User: The target is a DUF6993 domain-containing protein from Micrococcaceae, possibly just one domain of it, and the binder is a 69-residue minibinder.

Target: MDQQAQSQPAPEQQASTPTSASPAAEATPSGQALATTSDADKAATEAMKRTVTETLTGLAAGTPKPATAQVTEVLTAAGVAPAALQVSQSRTPTGLEADAIEAAVLQGKDCVIGQVREGSVTVTVLPVLASGKCFVGS

Starting binder: SRRRTRKIIRIMAEFSREVGAYPYFKHRYEMLRGEGLSEEEIARRLLNYMERTMGAETFFKLLERIENA

In silico complex, binder last:
């Protein structure tokens, strides 16, 4: 018992560091943080896709037709930077209620786009638009 | 009508190319086709999608083109 748990809230190697990433998830060789930039970009996009999917699925279970503000709030609370996030309008320019709401998260050169339609969630990944954004309107 | 619906879809596709969003339009179109929807329903869903993502000024330009076609 060399780490002396009695007064050591400092497990020098075991604190919260690998909890979300887990030591097994960080079992990549210690000197190999990234295989390539492309691999790191793909992994970040897939992680964001997972985050968006989980977050929107949770929202849609309680709110099948969420408003723009509700989608914005849950995604920013889940860690999406506001500067990377675009959410479609819950009411169209013609004043009718939108039949779905879209949230797009800019991640590297990808857009992670989630749709909530009557409680159903779909998430896909597309290359960022030439404008550097995920929606035409801003 | 079916001919009018197809013309509207072509106008939306062309407009999407002009504003630099054709890959997103094409992806959405193909997803909707995969759901087995009628062309009329596909056109309605695409129009609603463009309506909620383009901003009002850009979307009303699309509407004007559709009405003038």
């Amino acid at each position: 018992m060399d780490q002396q748990a009695q007064s050591q809230p400092a497990p020098e190697q075991q604190a919260s560091t690998p909890t979300s990433a887990s030591p097994a998830a960080e079992a990549t060789p210690s000197g190999q943080a990234l295989a390539t930039t492309s691999d790191a970009d793909k992994a970040a996009t897939e992680a964001m896709k997972r985050t968006v999917t989980e977050t929107l699925t949770g929202l849609a279970a309680g709110t099948p037709k969420p408003a723009t503000a509700q989608v914005t709030e849950v995604l920013t609370a889940a860690g999406v930077a506001p500067a990377a996030l675009q959410v479609s309008q819950s009411r169209t320019p013609t004043g009718l209620e939108a039949d779905a709401i879209e949230a797009a998260v800019l991640q590297g050169k990808d857009c992670v786009i989630g749709q909530v339609r009557e409680g159903s969630v779909t998430v896909t990944v597309l290359p960022v638009l030439a404008s550097g954004k995920c929606f035409v309107g801003s | 009508s079916r001919r009018r619906t197809r013309k509207i879809i072509r106008i939306m596709a062309e407009f999407s190319r002009e504003v630099g969003a054709y890959p997103y339009f094409k992806h959405r179109y193909e997803m909707l086709r995969g759901e087995g929807l009628s062309e009329e329903e596909i056109a309605r869903r695409l129009l609603n999608y463009m309506e909620r993502t383009m901003g009002a000024e850009t979307f009303f330009k699309l509407l004007e083109r559709i009405e003038n076609a």

What is the site like?

Advisor: The target's strands carry nonpolar Ile113 and Leu126 along with charged Glu102 and Arg117. Its loops add a largely polar stretch from Thr92 to Asp99 and a hydrophobic pair, Phe135 and Val136. All structures and outcomes here are computed predictions, not experimental findings.

User: Call the best design so far the template. Binder Phe60 rests against target Pro93 and Thr94. Does p.Phe60Tyr weaken or strengthen the grip?

Advisor: Neither, the predicted grip is essentially unchanged, and the template stays. Tyrosine only grazes those two residues, so its hydroxyl appears to add nothing useful.

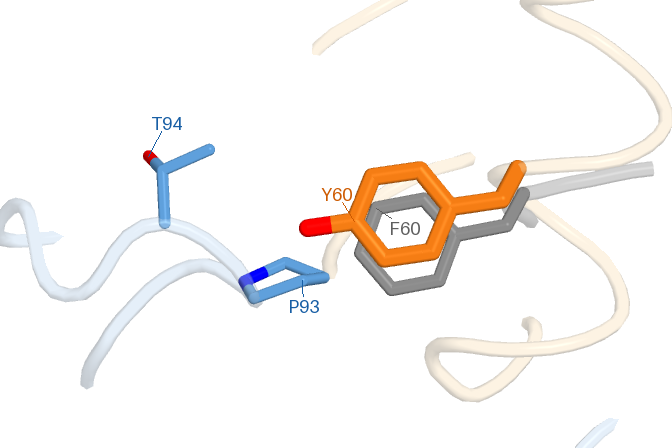
The p.Phe60Tyr swap, with the old side chain gray, the new one orange, and target Pro93 and Thr94 blue. Each close-up shows one of several predicted models, with close polar atoms joined by dashes; the text counts only contacts that most of the models share.

User: Binder Glu51 lies along target Thr92, Pro93 and Thr94, hydrogen-bonding to both threonines, while binder Met54 touches target Val136. Does p.Glu51Ser with p.Met54Val gain affinity?

Advisor: No, modelled affinity is about the same, and neither swap is kept. Valine still meets Val136, but the short serine loses the hydrogen bonds. Those bonds may contribute little, unless the swaps offset each other.

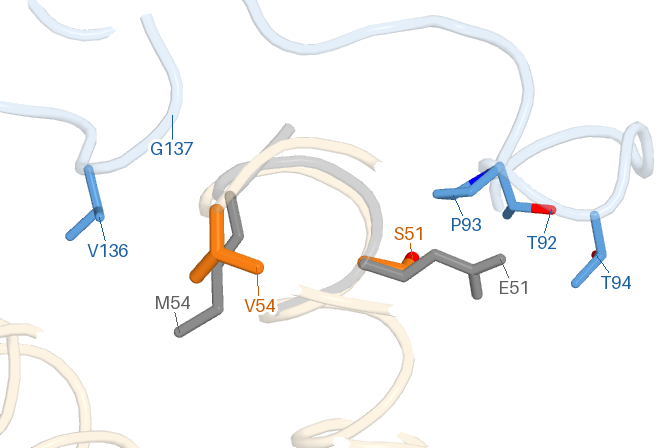
The p.Glu51Ser and p.Met54Val swaps with target Thr92, Pro93, Thr94 and Val136.

User: Binder Tyr24 contacts target Cys111, Ile113, Leu126, Pro127 and Leu129, and hydrogen-bonds to the Pro127 backbone. Binder Arg44 forms a salt bridge with target Asp99, near target Arg117. Is p.Tyr24Phe with p.Arg44Lys beneficial, detrimental or neutral?

Advisor: Neutral in the prediction, so the template stands. Phe24 keeps most of the hydrophobic patch and adds target Cys134, but loses Pro127. Lys44 has no stable partner. Losing the salt bridge may be balanced by less repulsion from Arg117.

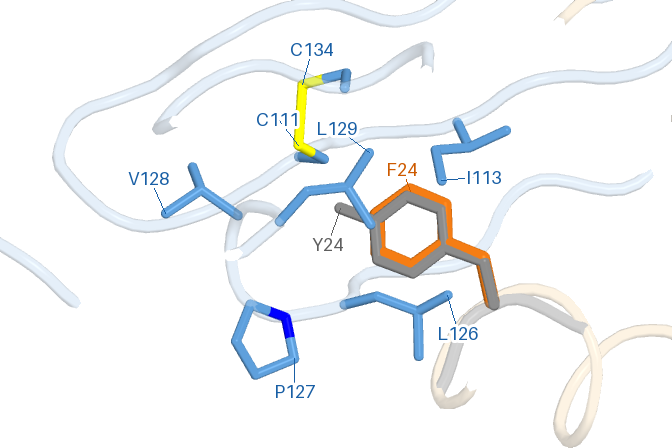
The p.Tyr24Phe swap among target Cys111, Ile113, Leu126, Pro127, Leu129 and Cys134.

User: Binder Thr53 sits against target Phe135 and shares a backbone hydrogen bond with target Gly137. Does the p.Thr53Ile mutant bind more tightly than the template?

Advisor: No, it is predicted to bind less tightly and is dropped. It has no reliable placement on the target, so its contacts are unknown. Possibly the larger, wholly nonpolar side chain fits this spot poorly.

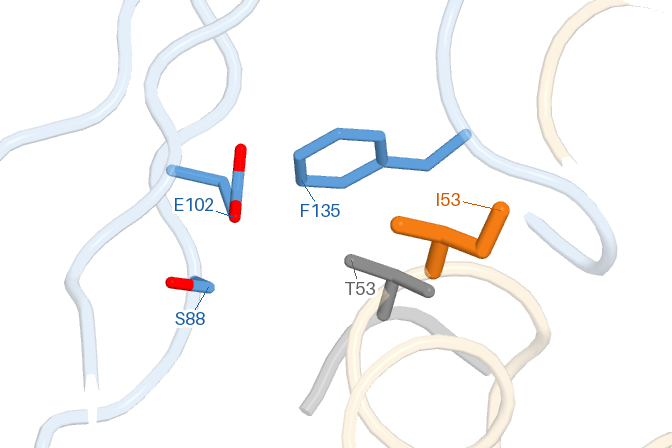
The p.Thr53Ile swap with target Ser88, Glu102 and Phe135.

User: His27, in the binder's second helix, lies on target Thr124 and Leu126, and Gly55, in a binder loop, just brushes target Gly137. Does p.His27Phe with p.Gly55Asp weaken or strengthen the grip?

Advisor: It greatly strengthens the predicted grip, and this mutant becomes the template. Phe27 covers the same two residues, while Asp55 presses on Gly137 and makes a backbone-to-backbone hydrogen bond with target Val136. Among other adjustments, binder Met31 reaches target Thr122. A more hydrophobic ring may suit the strand surface, and replacing flexible glycine may steady the loop, but neither swap can be credited alone.

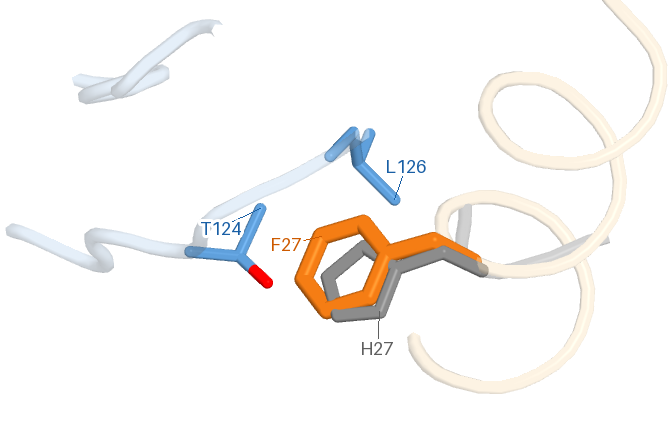
The p.His27Phe swap with target Thr124 and Leu126, the old binder overlaid on the new pose.

User: Binder Val19, in the first helix, and Met54 both touch target Val136. Does p.Val19Leu with p.Met54Leu improve affinity?

Advisor: No, computed affinity falls sharply, and the pair is discarded. No dependable bound arrangement emerges. The leucines may fit badly around Val136, though either swap could be responsible.

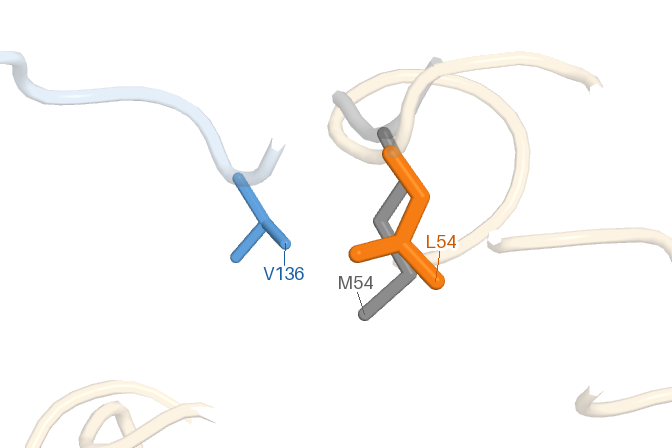
The p.Met54Leu swap with target Val136, the mutant overlaid on the earlier design's pose.

User: Binder Ala21 makes glancing contact with target Leu129 and Val136. Which label fits p.Ala21Trp: beneficial, detrimental or neutral?

Advisor: Strongly detrimental, by prediction, so alanine stays. The mutant cannot be placed with confidence. Tryptophan may simply need more room than this position offers.

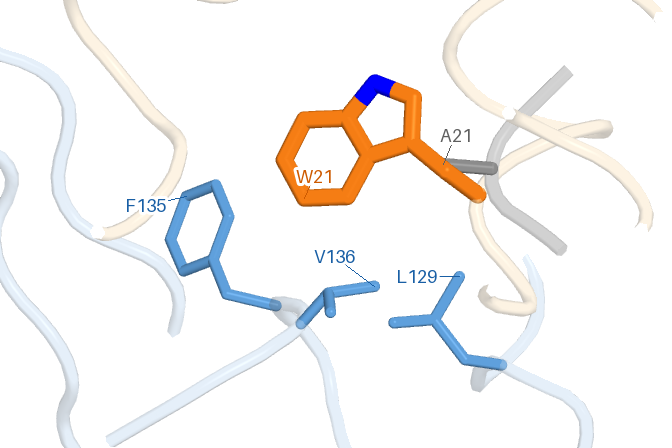
The p.Ala21Trp swap beside target Leu129, Phe135 and Val136.

User: Binder Tyr24 now rests on target Ile113, Leu126 and Leu129, still bonded to the Pro127 backbone. Its neighbour Phe25 has no consistent target contact. Does the mutant with p.Tyr24Met and p.Phe25Val bind more tightly?

Advisor: No, it is expected to bind far less tightly and is not kept. Its position on the target is uncertain. Since phenylalanine at 24 is tolerated in an earlier pair, the patch may prefer a ring, but losing Phe25 could also disturb the binder's own packing.

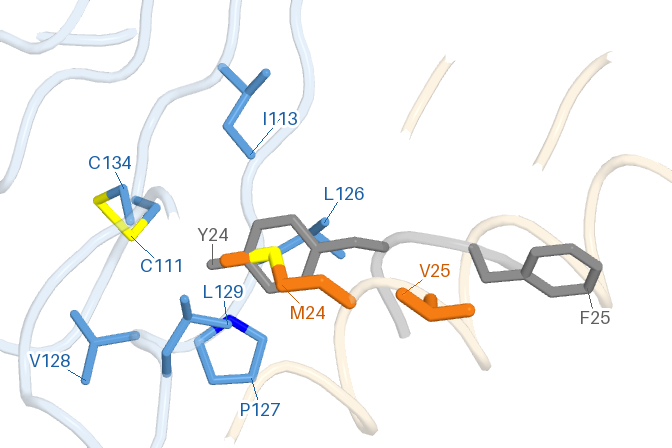
The p.Tyr24Met and p.Phe25Val swaps with target Ile113, Leu126, Pro127 and Leu129.

User: Binder Tyr29, also in the second helix, has no lasting contact with the target. Does p.Tyr29Arg loosen or tighten the grip?

Advisor: It loosens the modelled grip severely, so the template holds. Arg29 finds no stable partner either. Elsewhere, binder Tyr24 gains target Cys111 and binder Arg44 bridges to target Asp99, which does not explain the loss. Tyr29 may support the binder's fold.

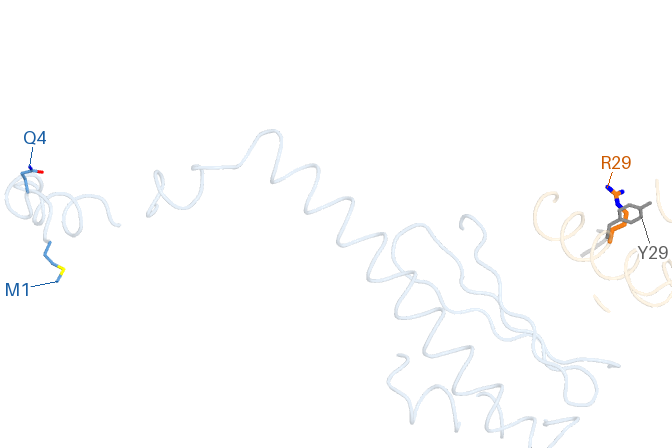
The p.Tyr29Arg swap with target Met1 and Gln4.

User: Binder Pro23 skims target Leu126, and binder Met54 leans on target Val136. Is p.Pro23Leu with p.Met54Phe a gain-of-affinity pair?

Advisor: No, predicted affinity drops steeply, and neither is carried forward. Leu23 meets target Pro127 and Phe54 stays on Val136. Some contacts appear elsewhere, but binder Phe27 leaves Leu126 and binder Asn48 loses its bond to the backbone of target Glu97. The added bulk may unsettle the wider fit.

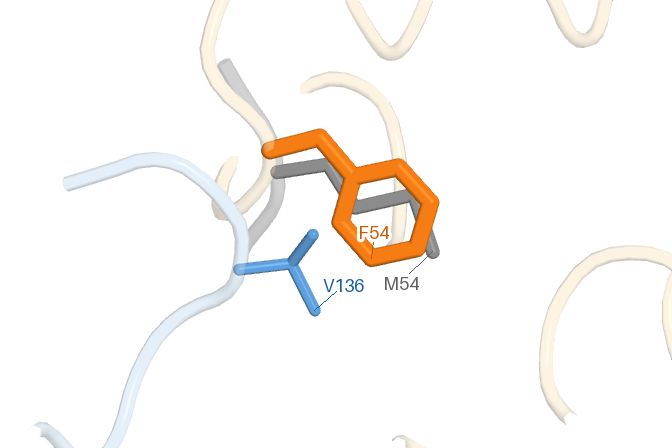
The p.Met54Phe swap beside target Val136.

User: Tyr49, in the binder's third helix, lies against target Glu102. Is p.Tyr49Phe beneficial, detrimental or neutral?

Advisor: Detrimental by a wide computed margin, so tyrosine stays. The ring still touches Glu102, but binder Asn48 loses its hydrogen bonds to the target backbone at Glu97 and Asp99, and binder Met31 leaves target Thr122. Only a hydroxyl is removed, which suggests that it helps seat this helix on a polar surface.

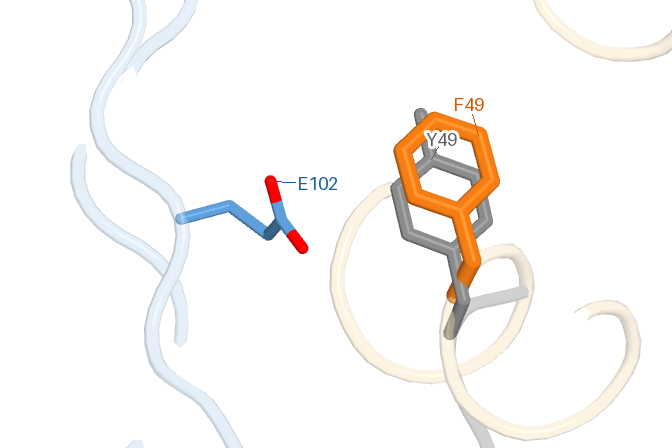
The p.Tyr49Phe swap beside target Glu102.

User: Binder Asn48 makes those two hydrogen bonds, and binder Ala56 touches target Pro93. Does the mutant with p.Asn48Arg and p.Ala56Tyr bind more tightly than the template?

Advisor: No, about as tightly in the prediction, and it is not adopted. Arg48 keeps the Glu97 bond and forms a salt bridge with Asp99, while Tyr56 remains on Pro93. Binder Glu51 and Phe60 lose packing against target Thr94, so gains and losses may cancel.

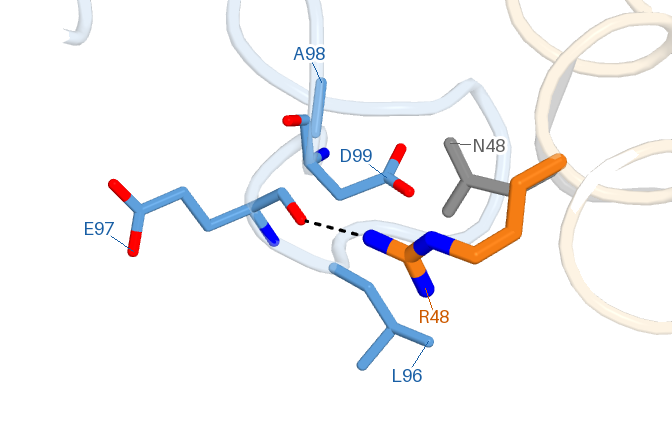
The p.Asn48Arg swap with target Leu96 through Asp99.

User: Binder Ile9, in the first helix, has no regular target partner. Does p.Ile9Val weaken or strengthen the grip?

Advisor: Neither, the expected grip hardly changes, and the template stays. Valine also lacks a partner, which may be why trimming a carbon matters little, although binder Met31 slips off target Thr122.

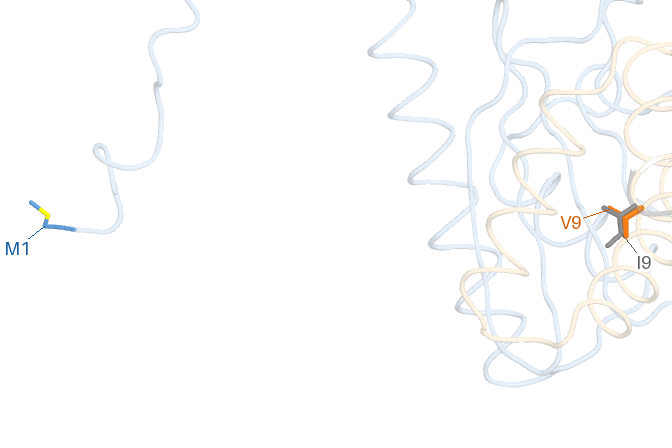
The p.Ile9Val swap with target Met1.

User: Binder Arg28, in the second helix, forms a salt bridge with target Glu102. Is p.Arg28Phe a gain-of-affinity swap?

Advisor: Yes, predicted affinity improves, making this the new template. Phe28 gives up the bridge and settles against target Gln115. Binder Phe27 extends to target Thr122, and binder Glu35 and Arg44 form salt bridges with target Arg117 and Asp99, respectively, while a few other contacts lapse. Better packing across the strands and the new charge pairs plausibly outweigh the losses.

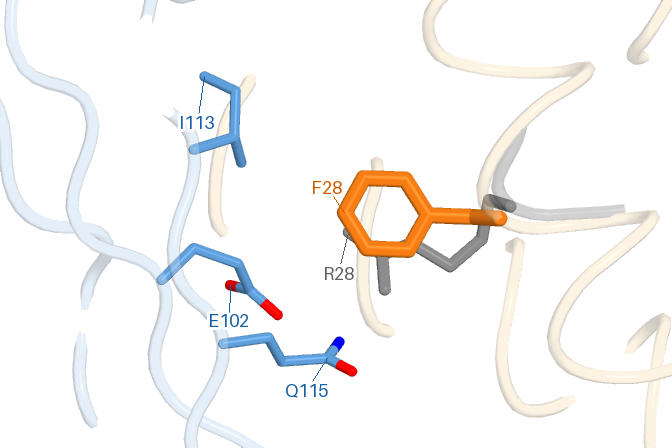
The p.Arg28Phe swap with target Glu102, Ile113 and Gln115.

User: On this template, binder Ala21 still only brushes target Leu129 and Val136. Is p.Ala21Trp beneficial, detrimental or neutral here?

Advisor: Again strongly detrimental as modelled, and it is rejected. Trp21 merely grazes Leu129 and the binder shifts, its Val19, Tyr24 and Phe27 losing target Val136, Ile113 and Thr122, respectively. The large ring seems to displace the binder, and new contacts with target Phe135 apparently do not compensate.

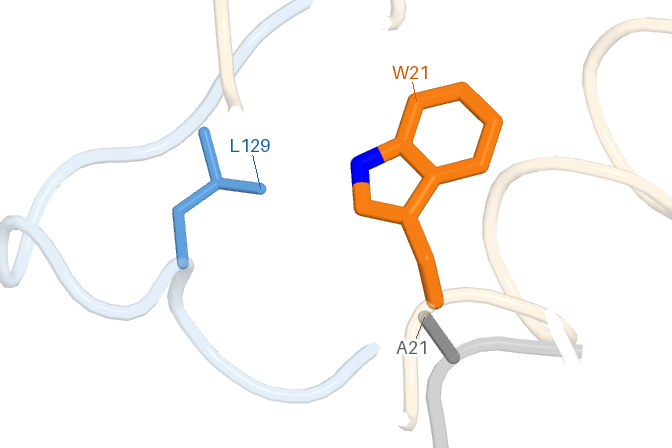
The p.Ala21Trp swap with target Leu129, the old binder overlaid on the new pose.

User: Binder Pro23 now sits against target Pro127. Does p.Pro23Leu alone bind more tightly than the template?

Advisor: No, less tightly by prediction, so proline stays. Leucine keeps the Pro127 contact, while binder Arg52 loses a hydrogen bond to target Ser88 and its contact with target Thr92. The local contacts do not explain this, but proline's rigidity may help shape the second helix.

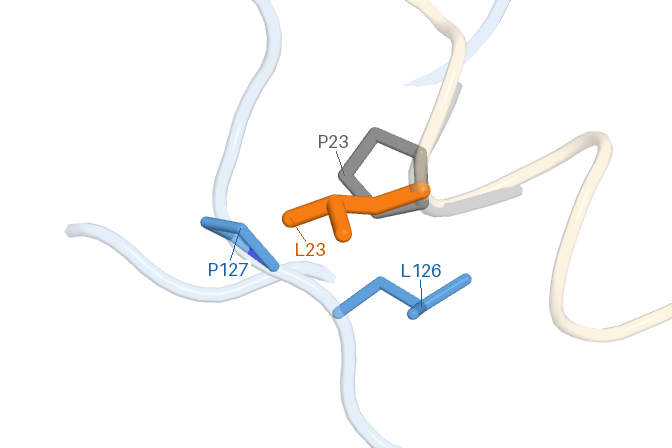
The p.Pro23Leu swap with target Leu126 and Pro127.

User: Binder Arg44 has its salt bridge with target Asp99. Does p.Arg44His weaken or strengthen the grip?

Advisor: Neither, the computed grip is much the same, and the template is retained. Histidine makes no persistent target contact. Together with the earlier lysine mutant, this suggests that the bridge is dispensable.

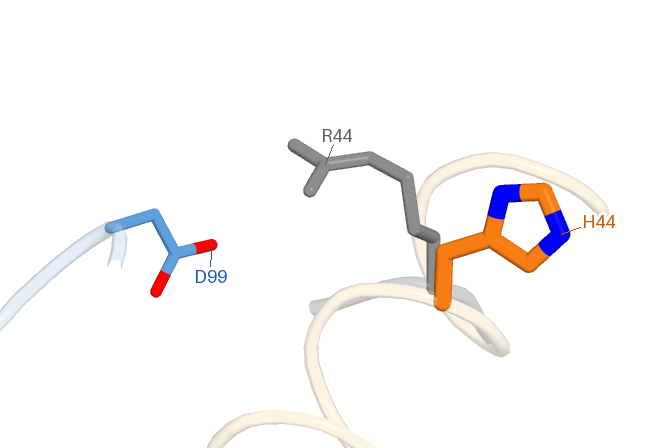
The p.Arg44His swap with target Asp99.

User: Which design comes out best overall?

Advisor: The one carrying p.His27Phe, p.Arg28Phe and p.Gly55Asp. It is predicted to bind far better than the starting binder, with a confidently modelled interface.

Final binder: SRRRTRKIIRIMAEFSREVGAYPYFKFFYEMLRGEGLSEEEIARRLLNYMERTMDAETFFKLLERIENA

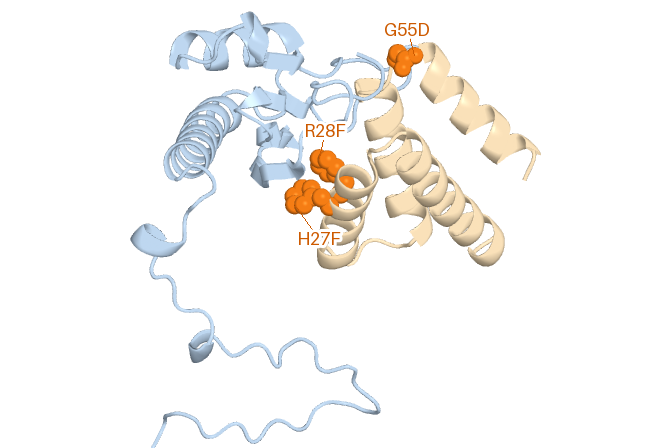
The whole final complex, with the target pale blue, the binder pale orange, and side chains that differ from the start as orange spheres.

User: What does this target want from a binder?

Advisor: The predictions favor an aromatic face on the binder's second helix, laid across the target's strands. That means a ring at 24 against target Ile113, Leu126 and Leu129, Phe27 against target Thr122, Thr124 and Leu126, and Phe28 against target Gln115. Around target Phe135 to Gly137, they favor binder Val19, Thr53, Met54 (or perhaps valine) and Asp55, though the benefit of Asp55 is not separated from that of Phe27.

On the polar side, they favor binder Tyr49 with its hydroxyl. Binder Asn48, Glu51 and Arg52 supply hydrogen bonds to the target's loops, but 48 and 51 tolerate change in paired swaps, and 52 is untested. Individual salt bridges from binder positions 28 and 44 appear unnecessary.

The predictions argue against tryptophan at binder position 21, leucine at 23, isoleucine at 53, and the paired swaps that put leucines at 19 and 54 or remove the rings at 24 and 25. They also disfavor arginine in place of binder Tyr29, so a residue without a stable target contact is not necessarily free to change.